User: The target is the ubiquitin-like modifier HUB1 from Saccharomycetales.

Target sequence: MIEVLVSDRMGQRVIVKCLPEDTVHDFKQVLAAQLKMDVSKISVSRGKNVLRDHITLDDYEIHNGTNLELYYL

Starting nanobody, numbered sequentially: QVQLQESGGGLVQAGGSLRLSCAASGYTDSIYATGWYRQAPGKEREFVAAIYSDGDTLYADSVKGRFTISRDNAKNTVYLQMNSLKPEDTAVYYCAALVEGSVFRHYWGQGTQVTVSS

This is the structural model for those sequences.
């Protein structure tokens, strides 16, 4: 189990408890549900790179305490 | 473990109504949210509606005002009332439960076909 921190441009921070083997798709669905939002209305990036759905968190080297950025679409 | 069984799909004329049911069994006390997704041939699965354990609801823009999600806690069953159906609503509808454990996990039903003829 890892904890990933997700921040938006308004300074809101959400912690997502997940597994390294989860895909970005799985991660985004959980994040959207925690935010009570339609998953189609959010995007998650690391720096300038929007994360692609079918790649796993550990393939992106996302570890416990990693910060990701949330954008509203 | 949570198992989900959808029912209520079928063929209906445009303008008609259907009610889908999603019966949950197993460790249902840990369900945080139950929702409906749909997938038409050649398209990605898309969000339709959700109901949260606190009673909050959420709808995709394409179904607001036409679809209503509700829950019967005594039966561990979530319903999707679909009114004013359009051919574009044709899809396989999947029930999904978001279950809280050490991590949040989604459990999916097998799906039920909804076909709306013009």
């Amino acid at each position: 189990m890892i904890e990933v921190l997700v921040s938006d441009r308004m300074g809101q921070r959400v912690i997502v408890k997940c597994l390294p083997e989860d895909t970005v798709h799985d991660f985004k669905q959980v994040l959207a549900a925690q935010l009570k939002m339609d998953v189609s209305k959010i995007s998650v990036s690391r720096g300038k790179n929007v994360l692609r759905d079918h790649i796993t968190l550990d393939d992106y080297e996302i570890h416990n305490g990693t910060n990701l950025e949330l954008y509203y679409l | 473990q949570v198992q989900l069984q959808e029912s209520g799909g079928g063929l209906v004329q445009a303008g008609g109504s259907l009610r889908l049911s999603c019966a949950a069994s197993g460790y249902t006390d840990s369900i945080y949210a139950t929702g409906w997704y749909r997938q038409a041939p050649g398209k990605e699965r898309e969000f339709v509606a959700a109901i949260y354990s606190d009673g909050d609801t959420l709808y995709a823009d394409s179904v607001k005002g036409r679809f209503t999600i509700s829950r019967d806690n005594a039966k561990n069953t979530v319903y999707l009332q679909m009114n004013s159906l359009k051919p574009e609503d044709t899809a396989v509808y999947y029930c999904a439960a978001l279950v809280e454990g050490s991590v949040f996990r989604h459990y999916w039903g097998q799906g039920t076909q909804v076909t709306v003829s013009s």

Advisor: Every structure and outcome here comes from prediction, not from laboratory measurement.

User: What does p.Tyr32Trp + p.Tyr52Leu + p.Ser102Met + p.Val103Thr do to the binder?

Advisor: Binder Tyr52 rests against target Lys36, and Val103 against target Met1, Lys17, Cys18 and Leu19; Tyr32 and Ser102 only graze HUB1. Computed binding goes down sharply. No reliable pose emerges, and no single change can be blamed.

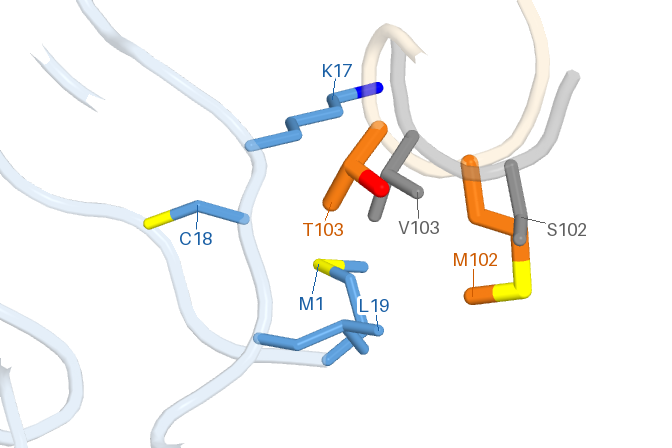
Changes p.Val103Thr + p.Ser102Met are overlaid on the earlier pose near target Met1 and Lys17, with old side chains gray, new ones orange and target residues blue. Here and below, any dashes link polar atoms that lie close in one sampled model; a bond that most other predictions lack is treated as absent in the text.

User: And p.Leu58Phe, where the binder's leucine touches target Met37?

Advisor: The calculation disfavors it. Phenylalanine spreads across target Lys36, Met37 and Asp38, and binder Tyr52 gains a hydrogen bond to target Ala33's backbone, so the contacts do not explain the decline.

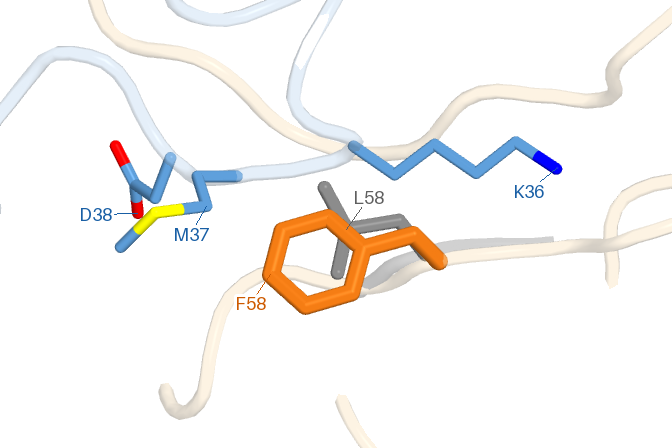
Change p.Leu58Phe appears beside target Lys36, Met37 and Asp38.

User: How about p.Tyr32Leu + p.Leu58Gly + p.Ser102Ala + p.Val103His?

Advisor: The main contacts involved are binder Leu58 with target Met37, and Val103 with the patch around target Cys18. This candidate is predicted to diminish binding greatly. Its placement is uncertain, possibly because two nonpolar contacts are disturbed together.

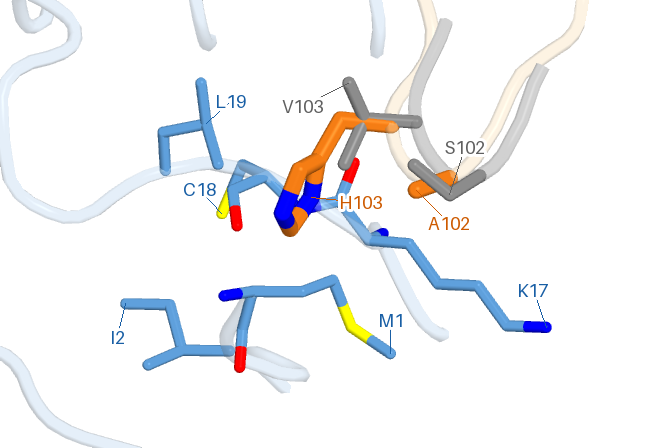
Changes p.Val103His + p.Ser102Ala are overlaid on the earlier pose near target Met1 and Cys18.

User: What of p.Tyr52Arg + p.Leu98Tyr + p.Ser102Asp + p.Val103Gln?

Advisor: Binder Tyr52 meets target Lys36, Leu98 skims target Val30 and Ala33, and Ser102 and Val103 lie by target Met1. Computed binding drops steeply, leaving no dependable pose. Arginine might repel the lysine, but its effect is not isolated.

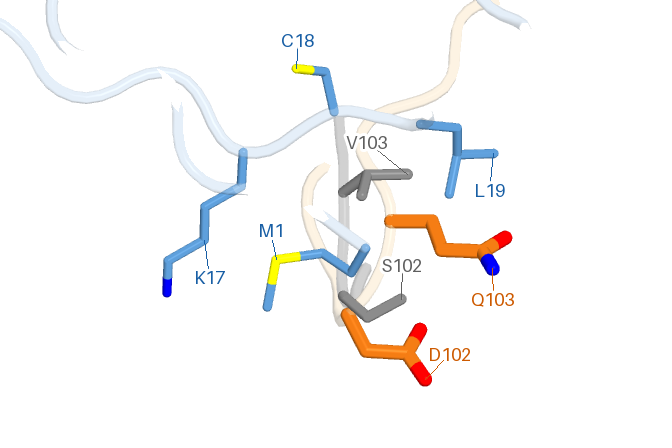
Changes p.Val103Gln + p.Ser102Asp are overlaid on the earlier pose near target Met1 and Leu19.

User: And p.Tyr32Phe + p.Leu58Asn + p.Ser102Pro + p.Phe104Glu?

Advisor: Binder Phe104 lies against target Val30 and Gln34, and Leu58 against target Met37. The calculation strongly disfavors this candidate and cannot place it confidently. Putting a charge against valine may contribute.

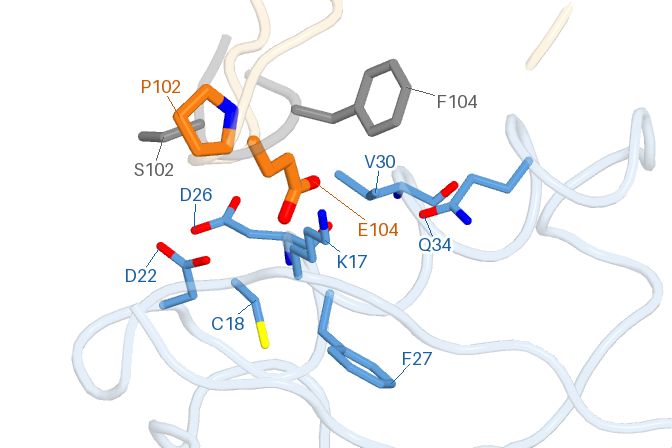
Changes p.Phe104Glu + p.Ser102Pro are overlaid on the earlier pose near target Val30 and Gln34.

User: What about p.Leu98Tyr alone?

Advisor: This CDR3 leucine hardly reaches Val30 and Ala33 on the target helix. Computed binding goes up, making this the incumbent. Tyrosine contacts target Gln29 and Ala33, and both it and binder Tyr37 hydrogen-bond to Gln29. The longer side chain probably bridges a gap, a benefit hidden in the earlier combination.

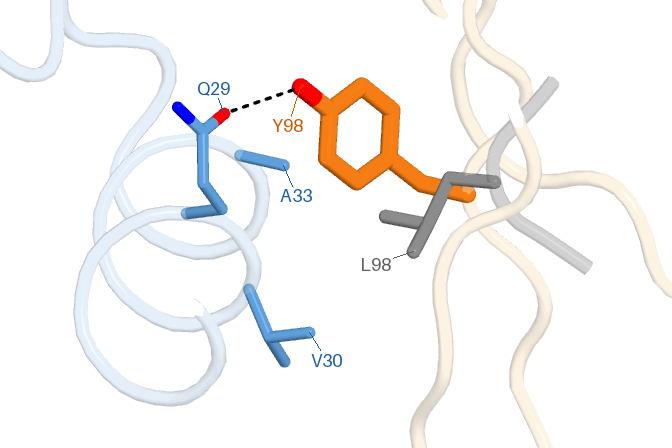
Change p.Leu98Tyr appears with target Gln29, Val30 and Ala33.

User: How does p.Tyr52Gln fare, replacing the CDR2 ring against target Lys36?

Advisor: It is predicted to diminish binding severely, and no trustworthy pose remains. Glutamine may lack the broad face that supports the lysine's hydrocarbon stem.

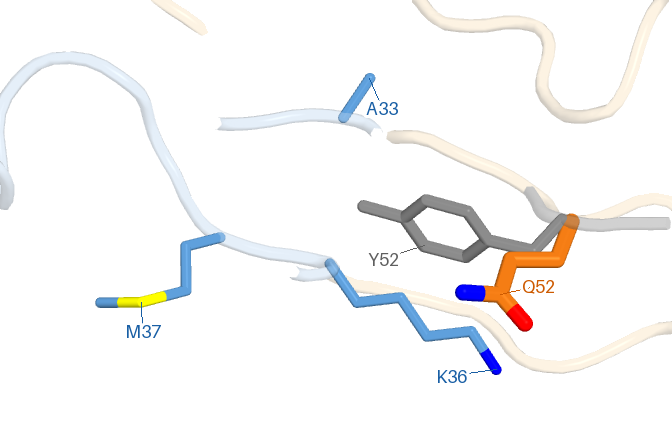
Change p.Tyr52Gln is overlaid on the earlier pose near target Ala33 and Lys36.

User: And p.Tyr52Met, at that same contact with target Lys36?

Advisor: Computed binding again goes far down, without a settled pose. A flexible nonpolar chain apparently cannot stand in for tyrosine's rigid ring and hydroxyl.

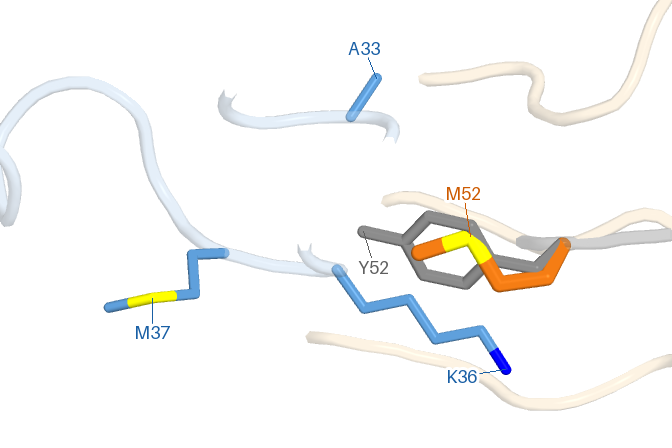
Change p.Tyr52Met is overlaid on the earlier pose near target Lys36 and Met37.

User: What about p.His106Phe, where the CDR3 histidine touches target Asp26 and Gln29?

Advisor: It is predicted to boost binding greatly and becomes the incumbent. Phenylalanine covers target Gln29, Val30 and Ala33, while binder Tyr98 reaches target Val30 and binder Trp108 meets target Gln29. The tyrosine hydrogen bonds to Gln29 disappear, suggesting that nonpolar coverage of this helix matters more.

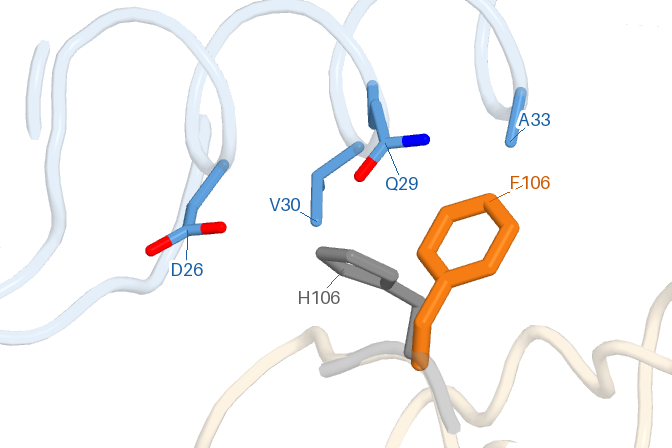
Change p.His106Phe appears with target Asp26, Gln29, Val30 and Ala33.

User: And p.Phe106Tyr, altering that ring over target Gln29, Val30 and Ala33?

Advisor: Computed binding goes down. Tyrosine hydrogen-bonds to target Gln29's backbone but leaves Val30, and binder Trp108 loses its contact with Gln29. The new bond probably fails to repay the lost packing.

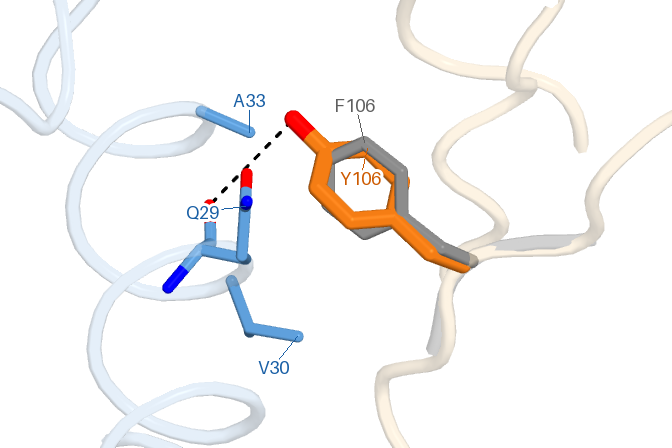
Change p.Phe106Tyr appears beside target Gln29, Val30 and Ala33.

User: What happens with p.Tyr52Gln + p.Tyr98Leu + p.Glu100Asp + p.Ser102Gly?

Advisor: Binder Tyr52 contacts target Lys36, and Tyr98 target Val30 and Ala33; the other two only brush HUB1. This is heavily disfavored by the calculation. Glutamine still meets the lysine, but leucine scarcely reaches the helix, and binder Phe104 stops packing against target Val16 and Lys17. Losing both tyrosines is the likely cause.

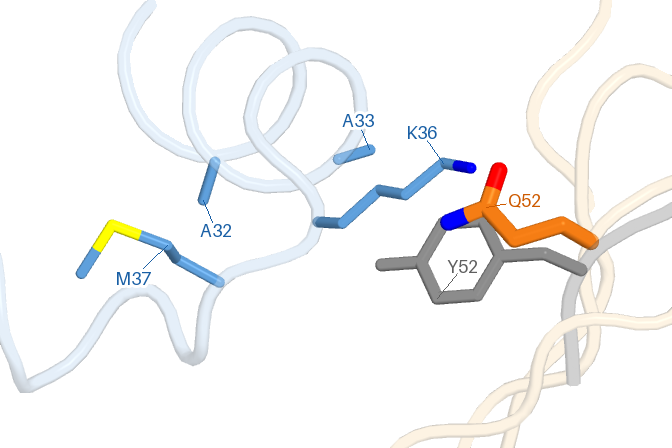
Change p.Tyr52Gln appears with target Ala33, Lys36 and Met37.

User: And p.Leu58Gln + p.Tyr98Val + p.Phe104Thr + p.Arg105Asn?

Advisor: Binder Leu58 touches target Met37, Tyr98 sits on the helix, Phe104 spans helix and strand, and Arg105 grazes target Leu19 and Val30. Computed binding falls a long way, with no convincing pose. Shrinking two aromatics plausibly removes too much contact surface.

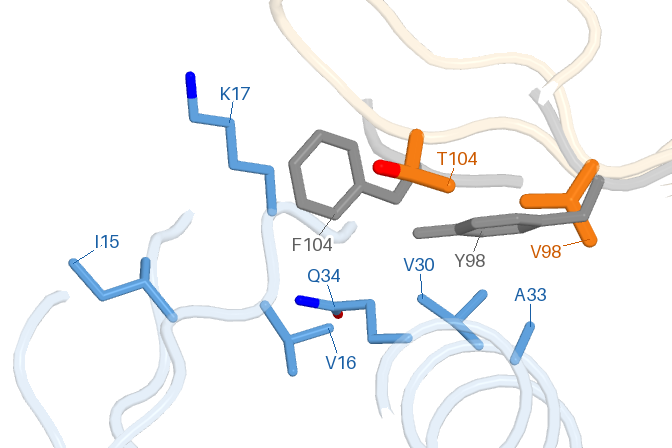
Changes p.Phe104Thr + p.Tyr98Val are overlaid on the earlier pose near target Lys17 and Val30.

User: What about p.Asp54Gly, where the binder's aspartate forms a salt bridge with target Lys36?

Advisor: Computed binding is essentially unchanged, so the incumbent stays. Glycine makes no lasting contact, but binder Tyr52 gains packing and a hydrogen bond with target Ala33. That gain, or binder Asp56 pairing with the same lysine, may compensate.

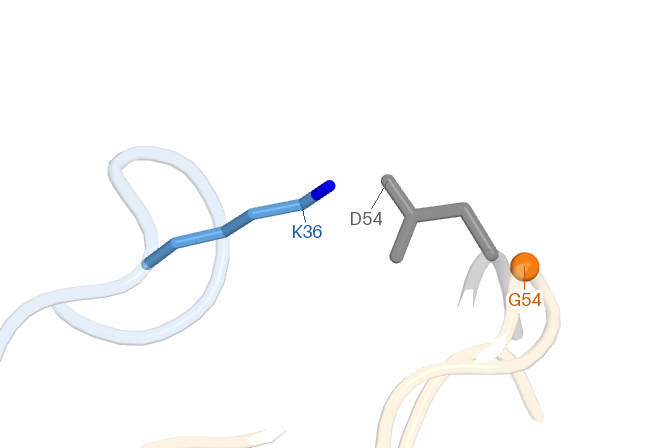
Change p.Asp54Gly appears beside target Lys36.

User: How does p.Thr28Ile + p.Thr57Ile + p.Leu58Ile + p.Phe104Tyr fare?

Advisor: Neither threonine consistently touches HUB1. Binder Leu58 meets target Met37, while Phe104 contacts target Val16, Lys17, Val30 and Gln34, with a backbone-to-backbone hydrogen bond to Lys17. The calculation favors this candidate, and all four changes enter the incumbent.

Binder Tyr104 keeps those contacts, Ile58 shifts to target Lys36, and the other isoleucines stay off the interface. Binder Asp56 also leans on that lysine, and Tyr52 engages target Ala33. A snugger CDR2 may explain the gain, though no change earns individual credit.

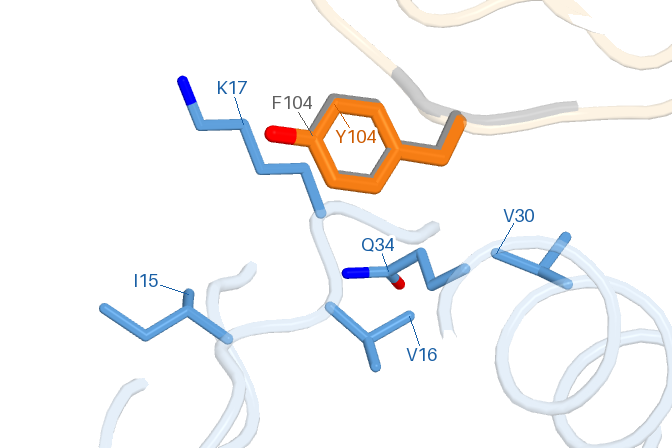
Change p.Phe104Tyr appears with target Val16, Lys17, Val30 and Gln34.

User: And p.Phe106Leu, replacing the ring on target Gln29, Val30 and Ala33?

Advisor: Predicted binding holds about level, and the incumbent keeps phenylalanine. Leucine touches only target Gln29, so nonpolar character may matter more here than a ring.

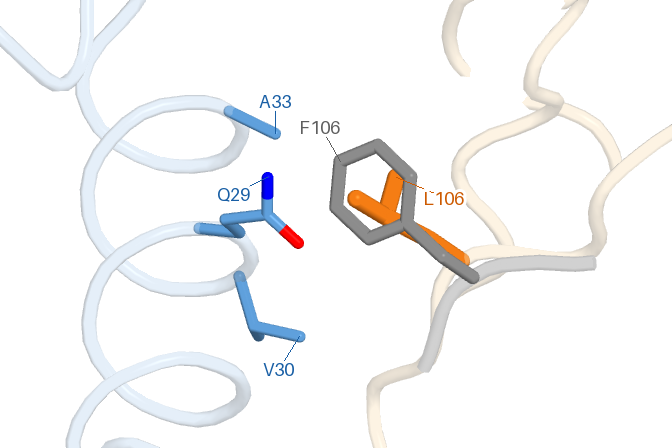
Change p.Phe106Leu appears with target Gln29, Val30 and Ala33.

User: What about p.Tyr98Leu, where the binder's tyrosine covers target Val30 and Ala33?

Advisor: The reversal is predicted to diminish binding sharply. Leucine only skims those residues, and binder Tyr104 loses its packing against target Val16 and Lys17. Tyrosine at 98 therefore seems to help position the rest of CDR3.

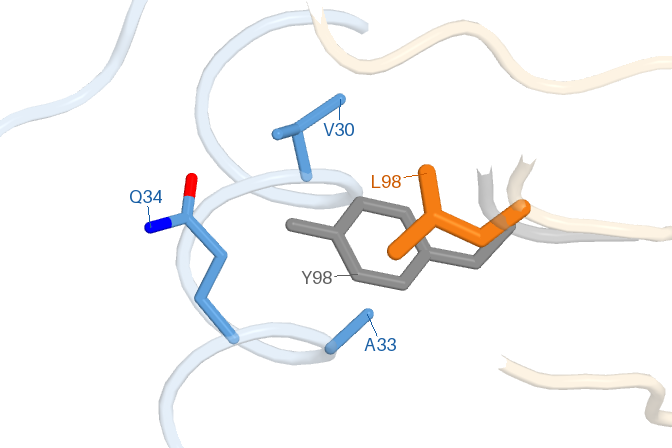
Change p.Tyr98Leu appears beside target Val30, Ala33 and Gln34.

User: And p.Ile58Leu + p.Tyr98Leu + p.Ser102Asp + p.Tyr104Glu?

Advisor: Binder Ile58 meets target Lys36, Ser102 brushes target Met1 and Lys17, and both tyrosines contact the helix. Computed binding goes down steeply. Binder Leu58 returns to target Met37 and Leu98 touches target Val30. Glu104 keeps the backbone bond to target Lys17 but leaves the helix. Lost aromatic packing is a likely cause, although p.Tyr98Leu alone already costs heavily.

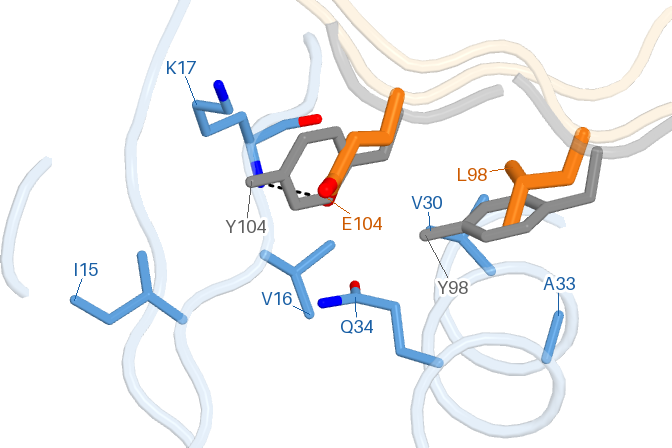
Changes p.Tyr104Glu + p.Tyr98Leu appear with target Lys17, Val30 and Ala33.

User: What does p.Tyr52Leu + p.Asp54Leu + p.Ser102Lys + p.Tyr104Phe do?

Advisor: Binder Tyr52 and Asp54 hold target Lys36, while Ser102 grazes target Lys17 and Tyr104 bridges strand and helix. The calculation strongly disfavors the set and finds no reliable pose. Losing Tyr52 is the main suspect, since earlier candidates tolerate Phe104 or the removal of Asp54.

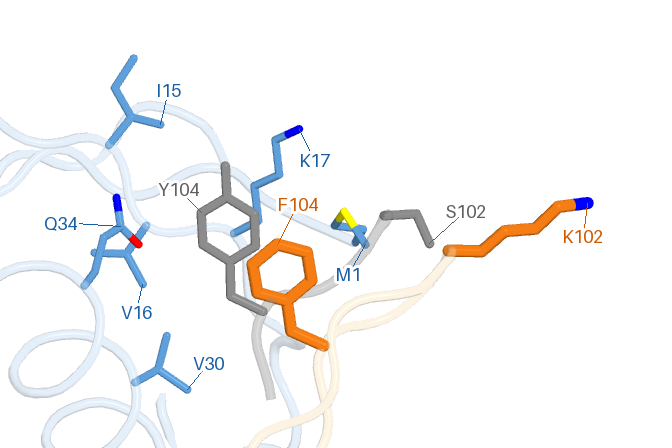
Changes p.Tyr104Phe + p.Ser102Lys appear with target Met1, Lys17 and Val30.

User: Which design comes out best overall?

Advisor: The incumbent carrying p.Thr28Ile + p.Thr57Ile + p.Leu58Ile + p.Leu98Tyr + p.Phe104Tyr + p.His106Phe has a confidently modelled interface and computed binding far above the start.

Its sequence: QVQLQESGGGLVQAGGSLRLSCAASGYIDSIYATGWYRQAPGKEREFVAAIYSDGDIIYADSVKGRFTISRDNAKNTVYLQMNSLKPEDTAVYYCAAYVEGSVYRFYWGQGTQVTVSS

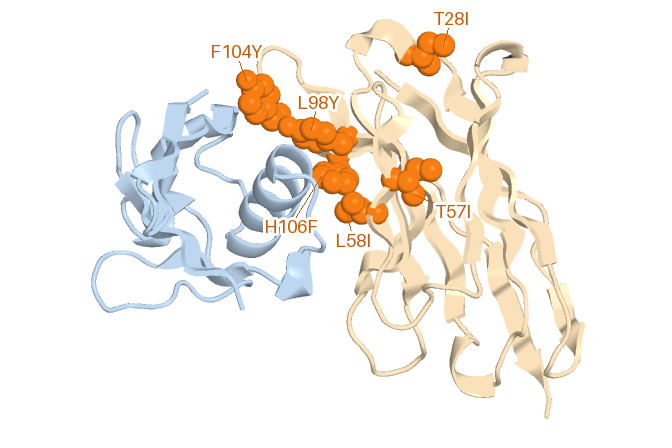
The final complex shows the target in pale blue and the binder in pale orange, with changed side chains as orange spheres.

User: What does this target want from a binder?

Advisor: The predictions favor broad, largely nonpolar coverage of the target helix at Gln29, Val30 and Ala33. On the binder, that means tyrosine at 98, phenylalanine or leucine at 106, and tyrosine or phenylalanine at 104, which also reaches the target strand at Lys17. Binder Val103 covers target Met1, Cys18 and Leu19, though its contribution is never isolated.

Around target Lys36, they favor binder Tyr52 with acidic neighbors, of which Asp54 appears dispensable. In the binder framework, Phe47 meets target Asp38 and Asp61 pairs with target Lys41.

The predictions argue against replacing binder Tyr52, shrinking Tyr98, or placing phenylalanine at 58 or tyrosine at 106. Small or charged residues at 104 also look unfavorable, though that evidence comes only from combined changes.